User: The target is a toxin from the Pseudomonas syringae group: MAEYRLAPAAERDLEAIWVYTFHEWGSTQANRYIDSITKVFTELAHSPKTAQTCDHIRAGYRRRSVGRHMIYFRVMPYGIAITRILHERMDAQSYI

The starting binder is a nanobody: AVQLQASGGGFVQPGGSLRLSCAASGFTDRIYAMGWFRQAPGKEREFVSAIRWLSGTTYYADSVKGRFTISRDNSKNTVYLQMNSLRAEDTATYYCARSKEEVDEDELGEENFDVWGQGTQVTVSS

In silico complex, binder last:
Amino acid sequence: MAEYRLAPAAERDLEAIWVYTFHEWGSTQANRYIDSITKVFTELAHSPKTAQTCDHIRAGYRRRSVGRHMIYFRVMPYGIAITRILHERMDAQSYI
Amino acid sequence: AVQLQASGGGFVQPGGSLRLSCAASGFTDRIYAMGWFRQAPGKEREFVSAIRWLSGTTYYADSVKGRFTISRDNSKNTVYLQMNSLRAEDTATYYCARSKEEVDEDELGEENFDVWGQGTQVTVSS
Repeated sequence: MAEYRLAPAAERDLEAIWVYTFHEWGSTQANRYIDSITKVFTELAHSPKTAQTCDHIRAGYRRRSVGRHMIYFRVMPYGIAITRILHERMDAQSYI
Repeated sequence: AVQLQASGGGFVQPGGSLRLSCAASGFTDRIYAMGWFRQAPGKEREFVSAIRWLSGTTYYADSVKGRFTISRDNSKNTVYLQMNSLRAEDTATYYCARSKEEVDEDELGEENFDVWGQGTQVTVSS
């Protein structure tokens, strides 16, 4: 079965997203938003080639939007490796 | 202080199913991971399953993989353990627990969990 794993930087990105969302809109909204992101992880692990390639940012990477964020990942033998989760306004080339 | 309330145990025939719940309350900090352990009479408490709170990454003991499914509901601060294809060897008191810090597959020993529920009895017999 295909699975997903988060790189250390992606783990920190996810935590920062929860903290920010919690402070702005409270625990209910923060939890819902995190659930929406992790559901996309599951979808991508199952069907990774449905996501857009983004070789112009980094060769071998794919991306998928969710809410206000972009998930960057690579295909791996076990499924996918989530490398970063960046806000849509961030310059991905500066952070990837 | 964080309190954990486990429920859903009971008596079931071999091959049956049960769903355990563990509700967490009293948080002053974020949850890192939640897990299930079990202890049969005369045996040491053993790891069953765990889930990372934010990422949803799951871990299972080999003895339950494919039969048990851990899940969580962020909005209710609740962790579930769906137990299918139950066997006599699954008979035990099941405990839910909260990890001290983030865990990975090498950090699933009971020493890494600092808050424990009271336990719920699961009995599998004909």

Where do they meet?

Reply: On a mostly helical target surface, with Tyr4 and Leu6 on a strand. Numbering is sequential along each chain, not by an antibody scheme. The binder's CDR2 loop covers target Leu14 and Ile34, CDR1 reaches target Trp18, and the framework meets target Asn31 and Asp35. All structures and binding outcomes here are computed, not measured.

User: Binder Leu54 rests against target Leu14, Glu15, Trp18 and Ile34. Does Leu54Ile lose or gain affinity?

Reply: It loses predicted affinity, and the mutant has no reliable placement. Branching nearer the backbone probably fits this largely hydrophobic patch poorly. The starting design remains the incumbent, the best so far.

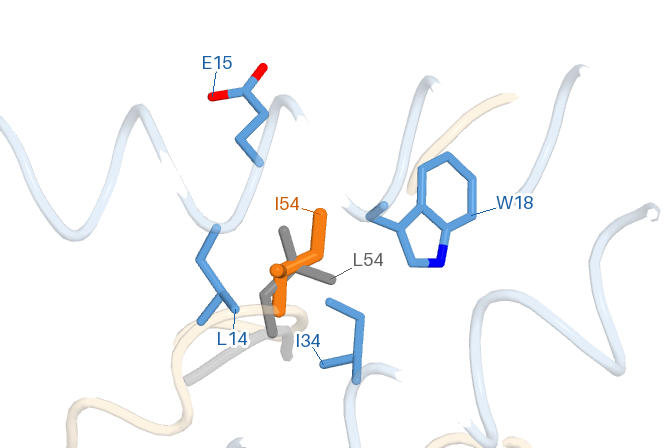
Leu54Ile beside target Leu14, Glu15, Trp18 and Ile34, with the old side chain gray, the new orange and target residues blue. Only one of the repeated predictions is pictured each time, with dashes for its possible hydrogen bonds; the text goes by what most predictions agree on, which may be fewer bonds.

User: Binder Glu102 and Glu107, in CDR3, make no lasting target contact. What is the expected outcome of Glu102Asn + Glu107Gln?

Reply: Probably unchanged binding. Neither amide engages the target either, so these charges seem to lie outside the interface.

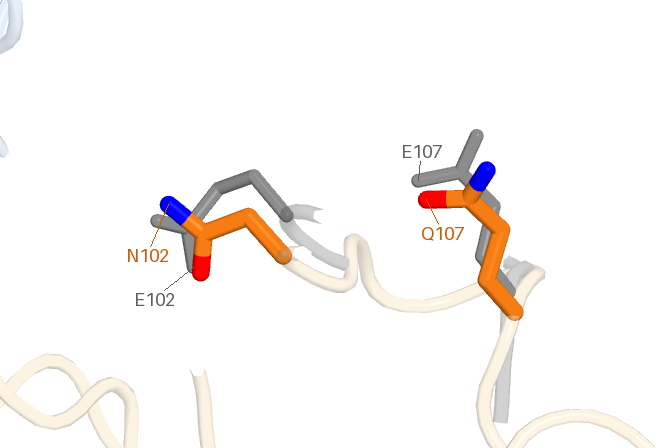
Glu102Asn + Glu107Gln, with no target residue close enough to draw.

User: Binder Ser55 makes a backbone hydrogen bond to target Tyr4 and touches Leu6. How does Ser55Thr affect the favourability of binding?

Reply: It goes up in the prediction, making this the incumbent. Thr55 keeps both contacts and adds target Glu11, while binder Gly56 gains a backbone hydrogen bond to target Tyr4. The extra methyl may fill a gap and steady the loop.

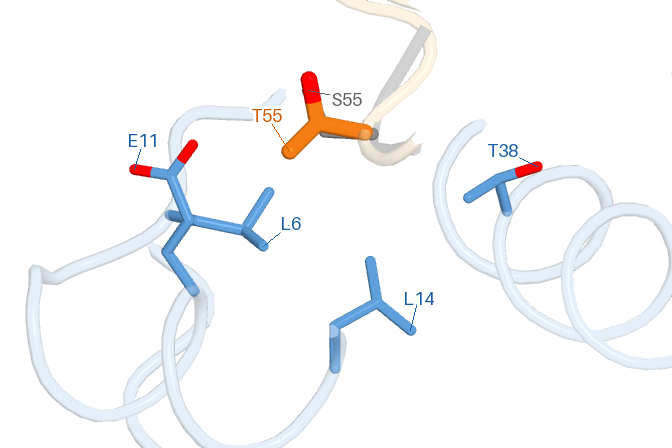
Ser55Thr among target Leu6, Glu11, Leu14 and Thr38.

User: Given that bond to target Tyr4, what does Gly56Leu do to binding?

Reply: It greatly weakens predicted binding, leaving no dependable pose. Leucine is probably too bulky where the loop meets the target's strand.

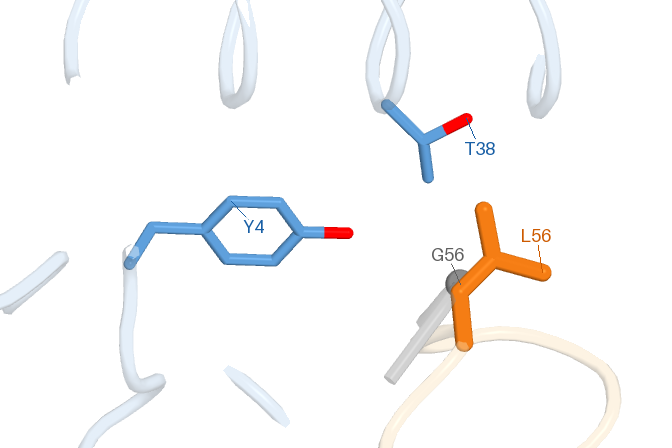
Gly56Leu near target Tyr4 and Thr38.

User: Binder Arg30 now forms a salt bridge with target Glu15. Could Arg30Lys + Gly56Leu give a tighter hold?

Reply: No, a far looser hold is expected, with no settled placement. Gly56Leu does similar damage alone, so this says little about lysine.

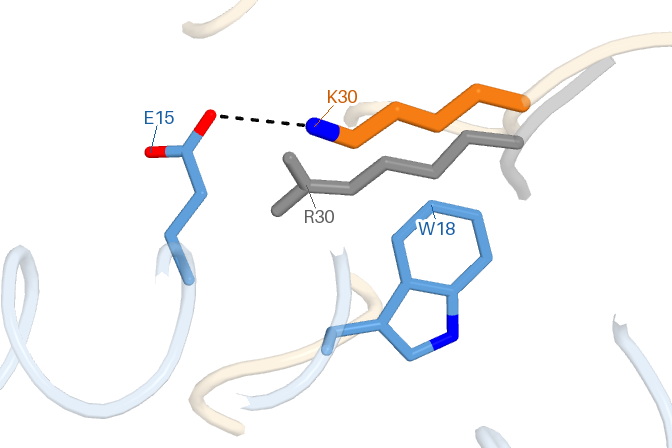
Arg30Lys beside target Glu15 and Trp18.

User: Binder Thr55 touches target Leu6 and Glu11 and, like Gly56, bonds to target Tyr4. Is Thr55Ser + Gly56Leu favourable or unfavourable?

Reply: Strongly unfavourable, as modelled, and no convincing complex emerges. A smaller neighbour apparently cannot make room for leucine.

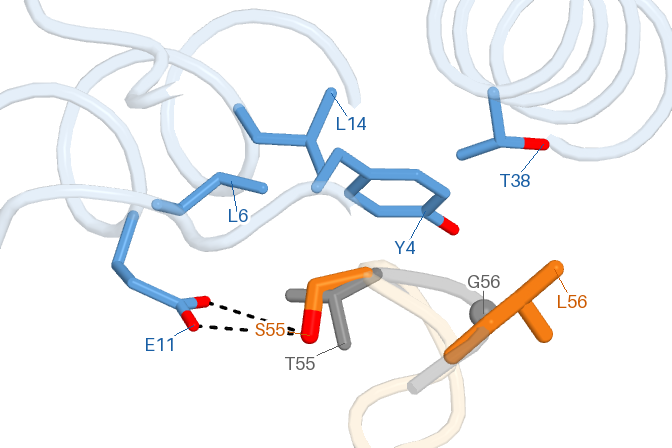
Thr55Ser + Gly56Leu with target Tyr4, Leu6, Glu11 and Thr38.

User: Does Arg30Lys alone, at the bridge to target Glu15, lose or gain affinity?

Reply: Neither is predicted. Lysine forms the same salt bridge, suggesting that either positive side chain serves. The incumbent keeps arginine.

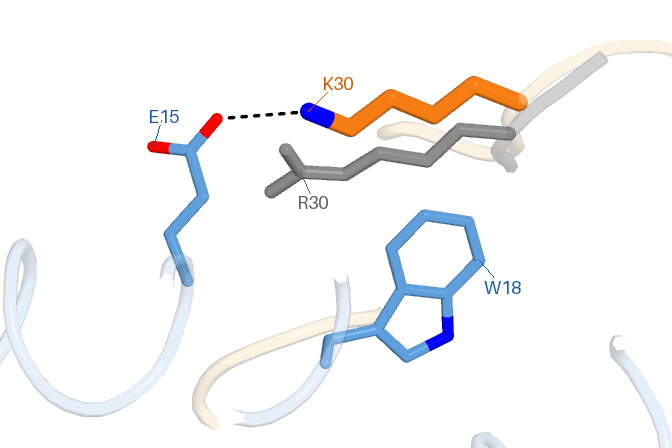
Arg30Lys near target Glu15 and Trp18.

User: Binder Arg52 has its own salt bridge, to target Glu11. What is expected of Arg30Lys + Arg52Lys?

Reply: Probably much diminished binding, with no trustworthy pose. Since Arg30Lys is neutral alone, Arg52Lys is the likely cause. This bridge may need arginine's reach and broad guanidinium group as well as its charge.

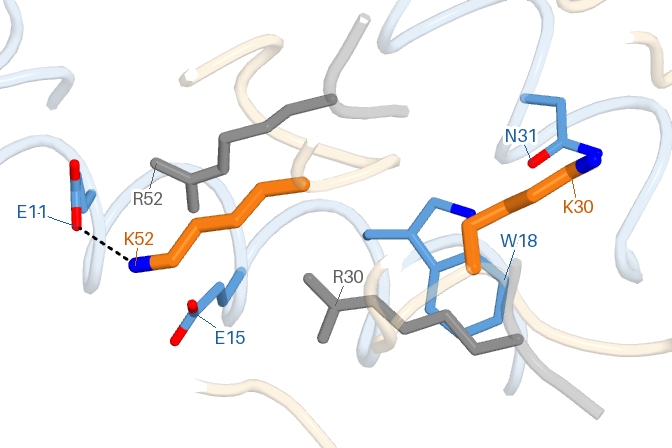
Arg30Lys + Arg52Lys with target Glu11, Glu15, Trp18 and Asn31.

User: The incumbent's Leu54 contacts target Leu14, Glu15 and Ile34. How does Leu54Thr affect favourability?

Reply: Computed favourability falls steeply, and the placement becomes uncertain. Threonine is shorter, polar and branched like isoleucine, so it probably cannot fill leucine's space.

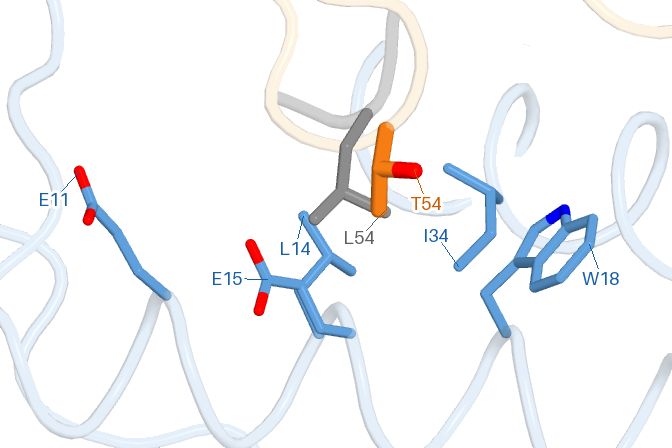
Leu54Thr among target Leu14, Glu15, Trp18 and Ile34.

User: Binder Gly56 bonds to target Tyr4, which binder Thr57 only grazes. What does Gly56Ala + Thr57Leu do?

Reply: Nothing notable; predicted binding holds steady, and neither edit is kept. Ala56 meets target Thr38 and Leu57 lies against target Tyr4, perhaps offsetting the lost backbone bond. Position 56 seems to have room for a methyl, at least in this pairing.

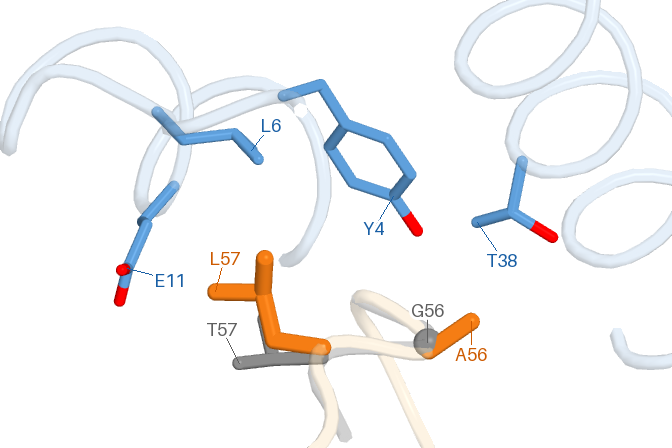
Gly56Ala + Thr57Leu beside target Tyr4, Leu6, Glu11 and Thr38.

User: Binder Arg30 pairs with target Glu15, and binder Trp53 brushes target Asn31. Could Arg30Leu + Trp53Ala tighten the hold?

Reply: Yes, a far tighter hold is predicted, and this mutant becomes the incumbent. Leu30 nestles against target Trp18 and Ile34, while Ala53 makes no lasting contact. Binder Asp29 and Ile31 gain contacts with target Trp18 and Glu15 respectively, though binder Ser75 loses a backbone hydrogen bond to target Asp35. Burying hydrophobic surface may outweigh the salt bridge, and removing tryptophan may let CDR1 settle closer. Neither edit appears alone, so the credit cannot be divided.

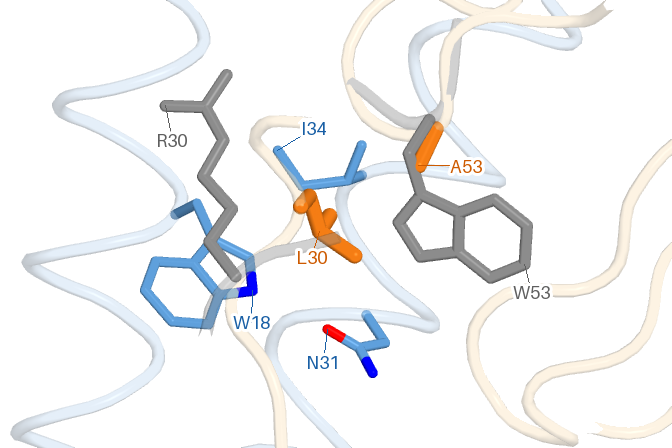
Arg30Leu + Trp53Ala near target Trp18, Asn31 and Ile34, with the old binder laid onto the new pose.

User: Binder Phe27 leans on target Phe22, and binder Leu30 on target Trp18 and Ile34. Does Phe27Ile + Leu30Gln lose or gain affinity?

Reply: It loses a great deal of predicted affinity and finds no clear pose. Losing the aromatic pairing, putting an amide on hydrophobic surface, or both could be responsible.

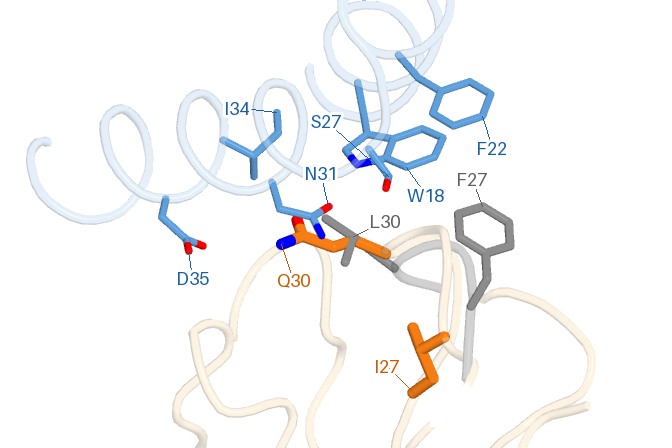
Phe27Ile + Leu30Gln with target Trp18, Phe22 and Ile34.

User: Binder Ile31 sits against target Glu15. What outcome is expected for Ile31Val?

Reply: Probably unchanged binding, so isoleucine stays. The shorter valine only skims that glutamate, suggesting the contact contributes little.

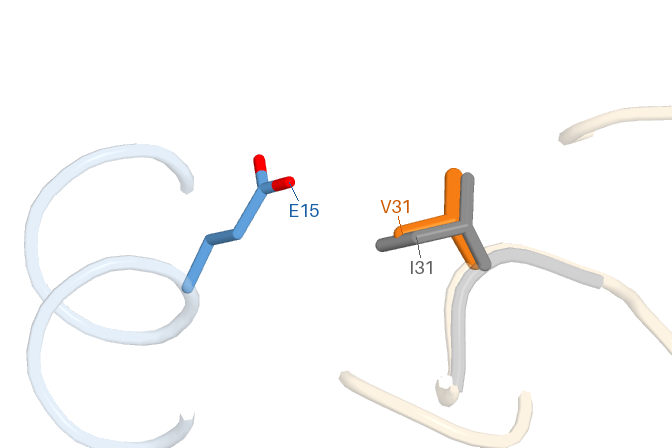
Ile31Val beside target Glu15.

User: Binder Thr55 still contacts target Tyr4, Leu6 and Glu11. How does Thr55Ser affect favourability?

Reply: It goes down in the prediction. Serine keeps the first two contacts but loses Glu11, supporting the idea that threonine's methyl provides useful packing.

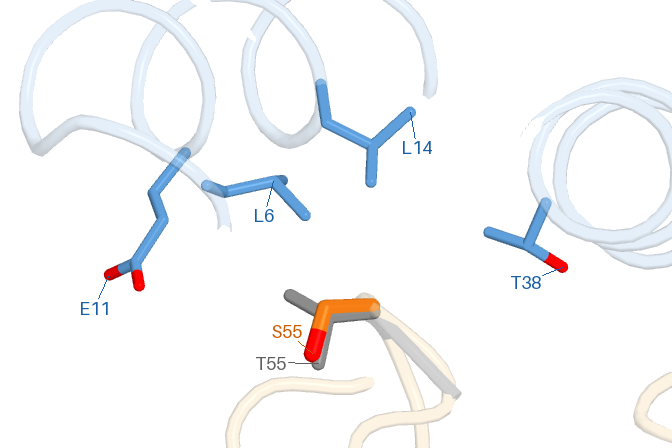
Thr55Ser among target Leu6, Glu11, Leu14 and Thr38.

User: Leu54Ile + Thr55Ser also alters the residue covering target Leu14, Glu15 and Ile34. Is it favourable or unfavourable?

Reply: Very unfavourable by prediction, with no credible docking. Each edit is also unfavourable separately, and together they probably disturb adjacent packing contacts.

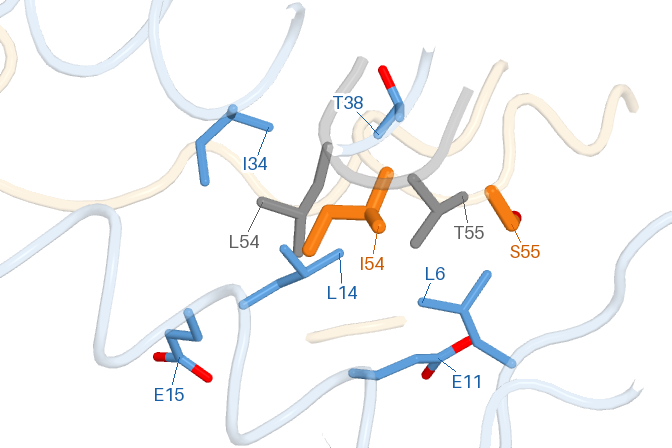
Leu54Ile + Thr55Ser with target Leu6, Glu11, Leu14, Glu15 and Ile34.

User: Binder Arg52 bridges to target Glu11, which binder Thr55 also touches. What does Arg52Asn + Thr55Tyr do?

Reply: It sharply weakens modelled binding and leaves the pose unresolved. Asparagine cannot form the salt bridge and tyrosine may crowd the site, but their effects cannot be separated.

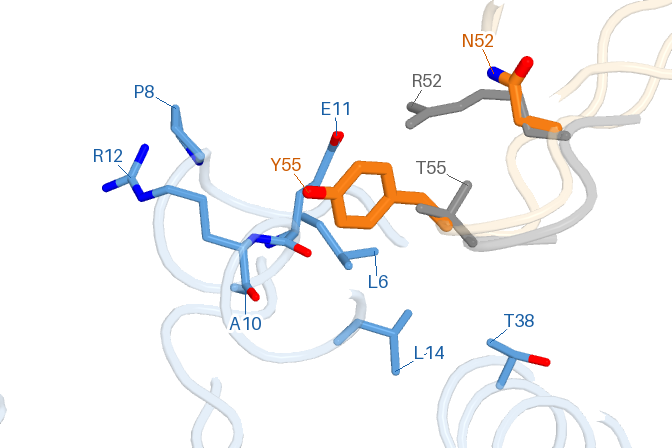
Arg52Asn + Thr55Tyr near target Leu6, Glu11 and Leu14, with the mutant laid onto the earlier design's pose.

User: Binder Leu54 and Thr55 together cover target Leu6, Leu14 and Ile34. Could Leu54Arg + Thr55Gln give a tighter hold?

Reply: No, the predicted hold is far looser, in a different pose. Arg54 forms a salt bridge with target Glu3 and lies against target Tyr4, hydrogen bonding to its backbone, while Gln55 hardly reaches Glu3. The hydrophobic patch probably cannot accommodate a buried charge, though the glutamine may contribute too.

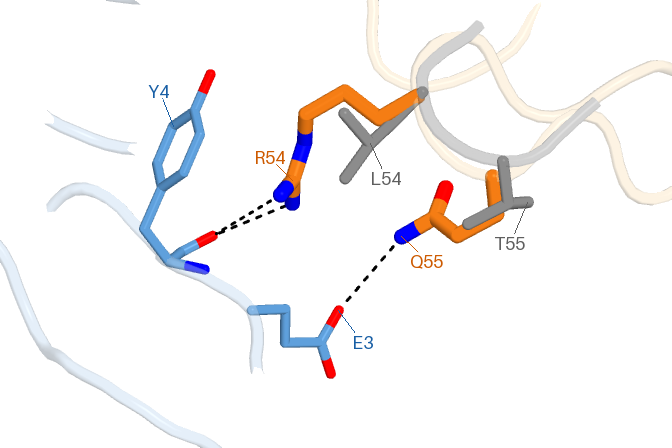
Leu54Arg + Thr55Gln beside target Glu3 and Tyr4, with the old binder laid onto the new pose.

User: Which design is best overall?

Reply: The one carrying Arg30Leu + Trp53Ala + Ser55Thr, which has a confidently modelled interface and is predicted to bind far better than the start: AVQLQASGGGFVQPGGSLRLSCAASGFTDLIYAMGWFRQAPGKEREFVSAIRALTGTTYYADSVKGRFTISRDNSKNTVYLQMNSLRAEDTATYYCARSKEEVDEDELGEENFDVWGQGTQVTVSS

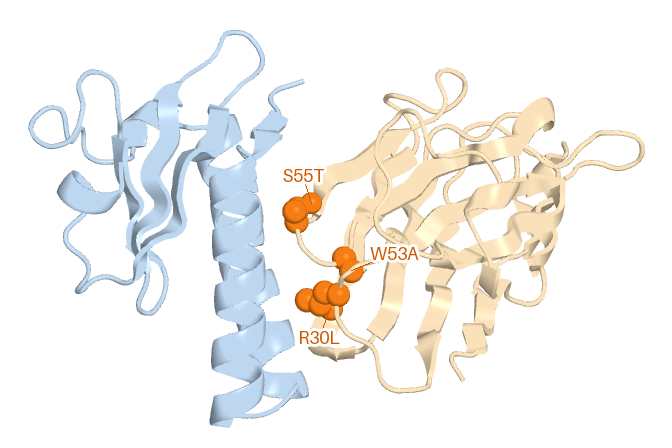
The final complex, target pale blue and binder pale orange, with side chains that differ from the start as orange spheres.

User: What does this target want from a binder?

Reply: The predictions favour hydrophobic cover on its helices: binder Leu54 on target Leu14 and Ile34, and binder Leu30, accompanied by a small Ala53, on target Trp18 and Ile34. Binder Phe27 extends that cover to target Phe22. They also favour arginine at binder position 52 for target Glu11, threonine at 55 for its packing, and a small residue at 56 beside target Tyr4. Framework Arg72 and Asn74 engage target Asp35, though no edit tests them.

They disfavour beta-branched or polar replacements at binder position 54, bulk at 56 and, judging from paired edits, shorter side chains at 52 or a less hydrophobic CDR1. Binder positions 31, 102 and 107 appear to tolerate conservative changes.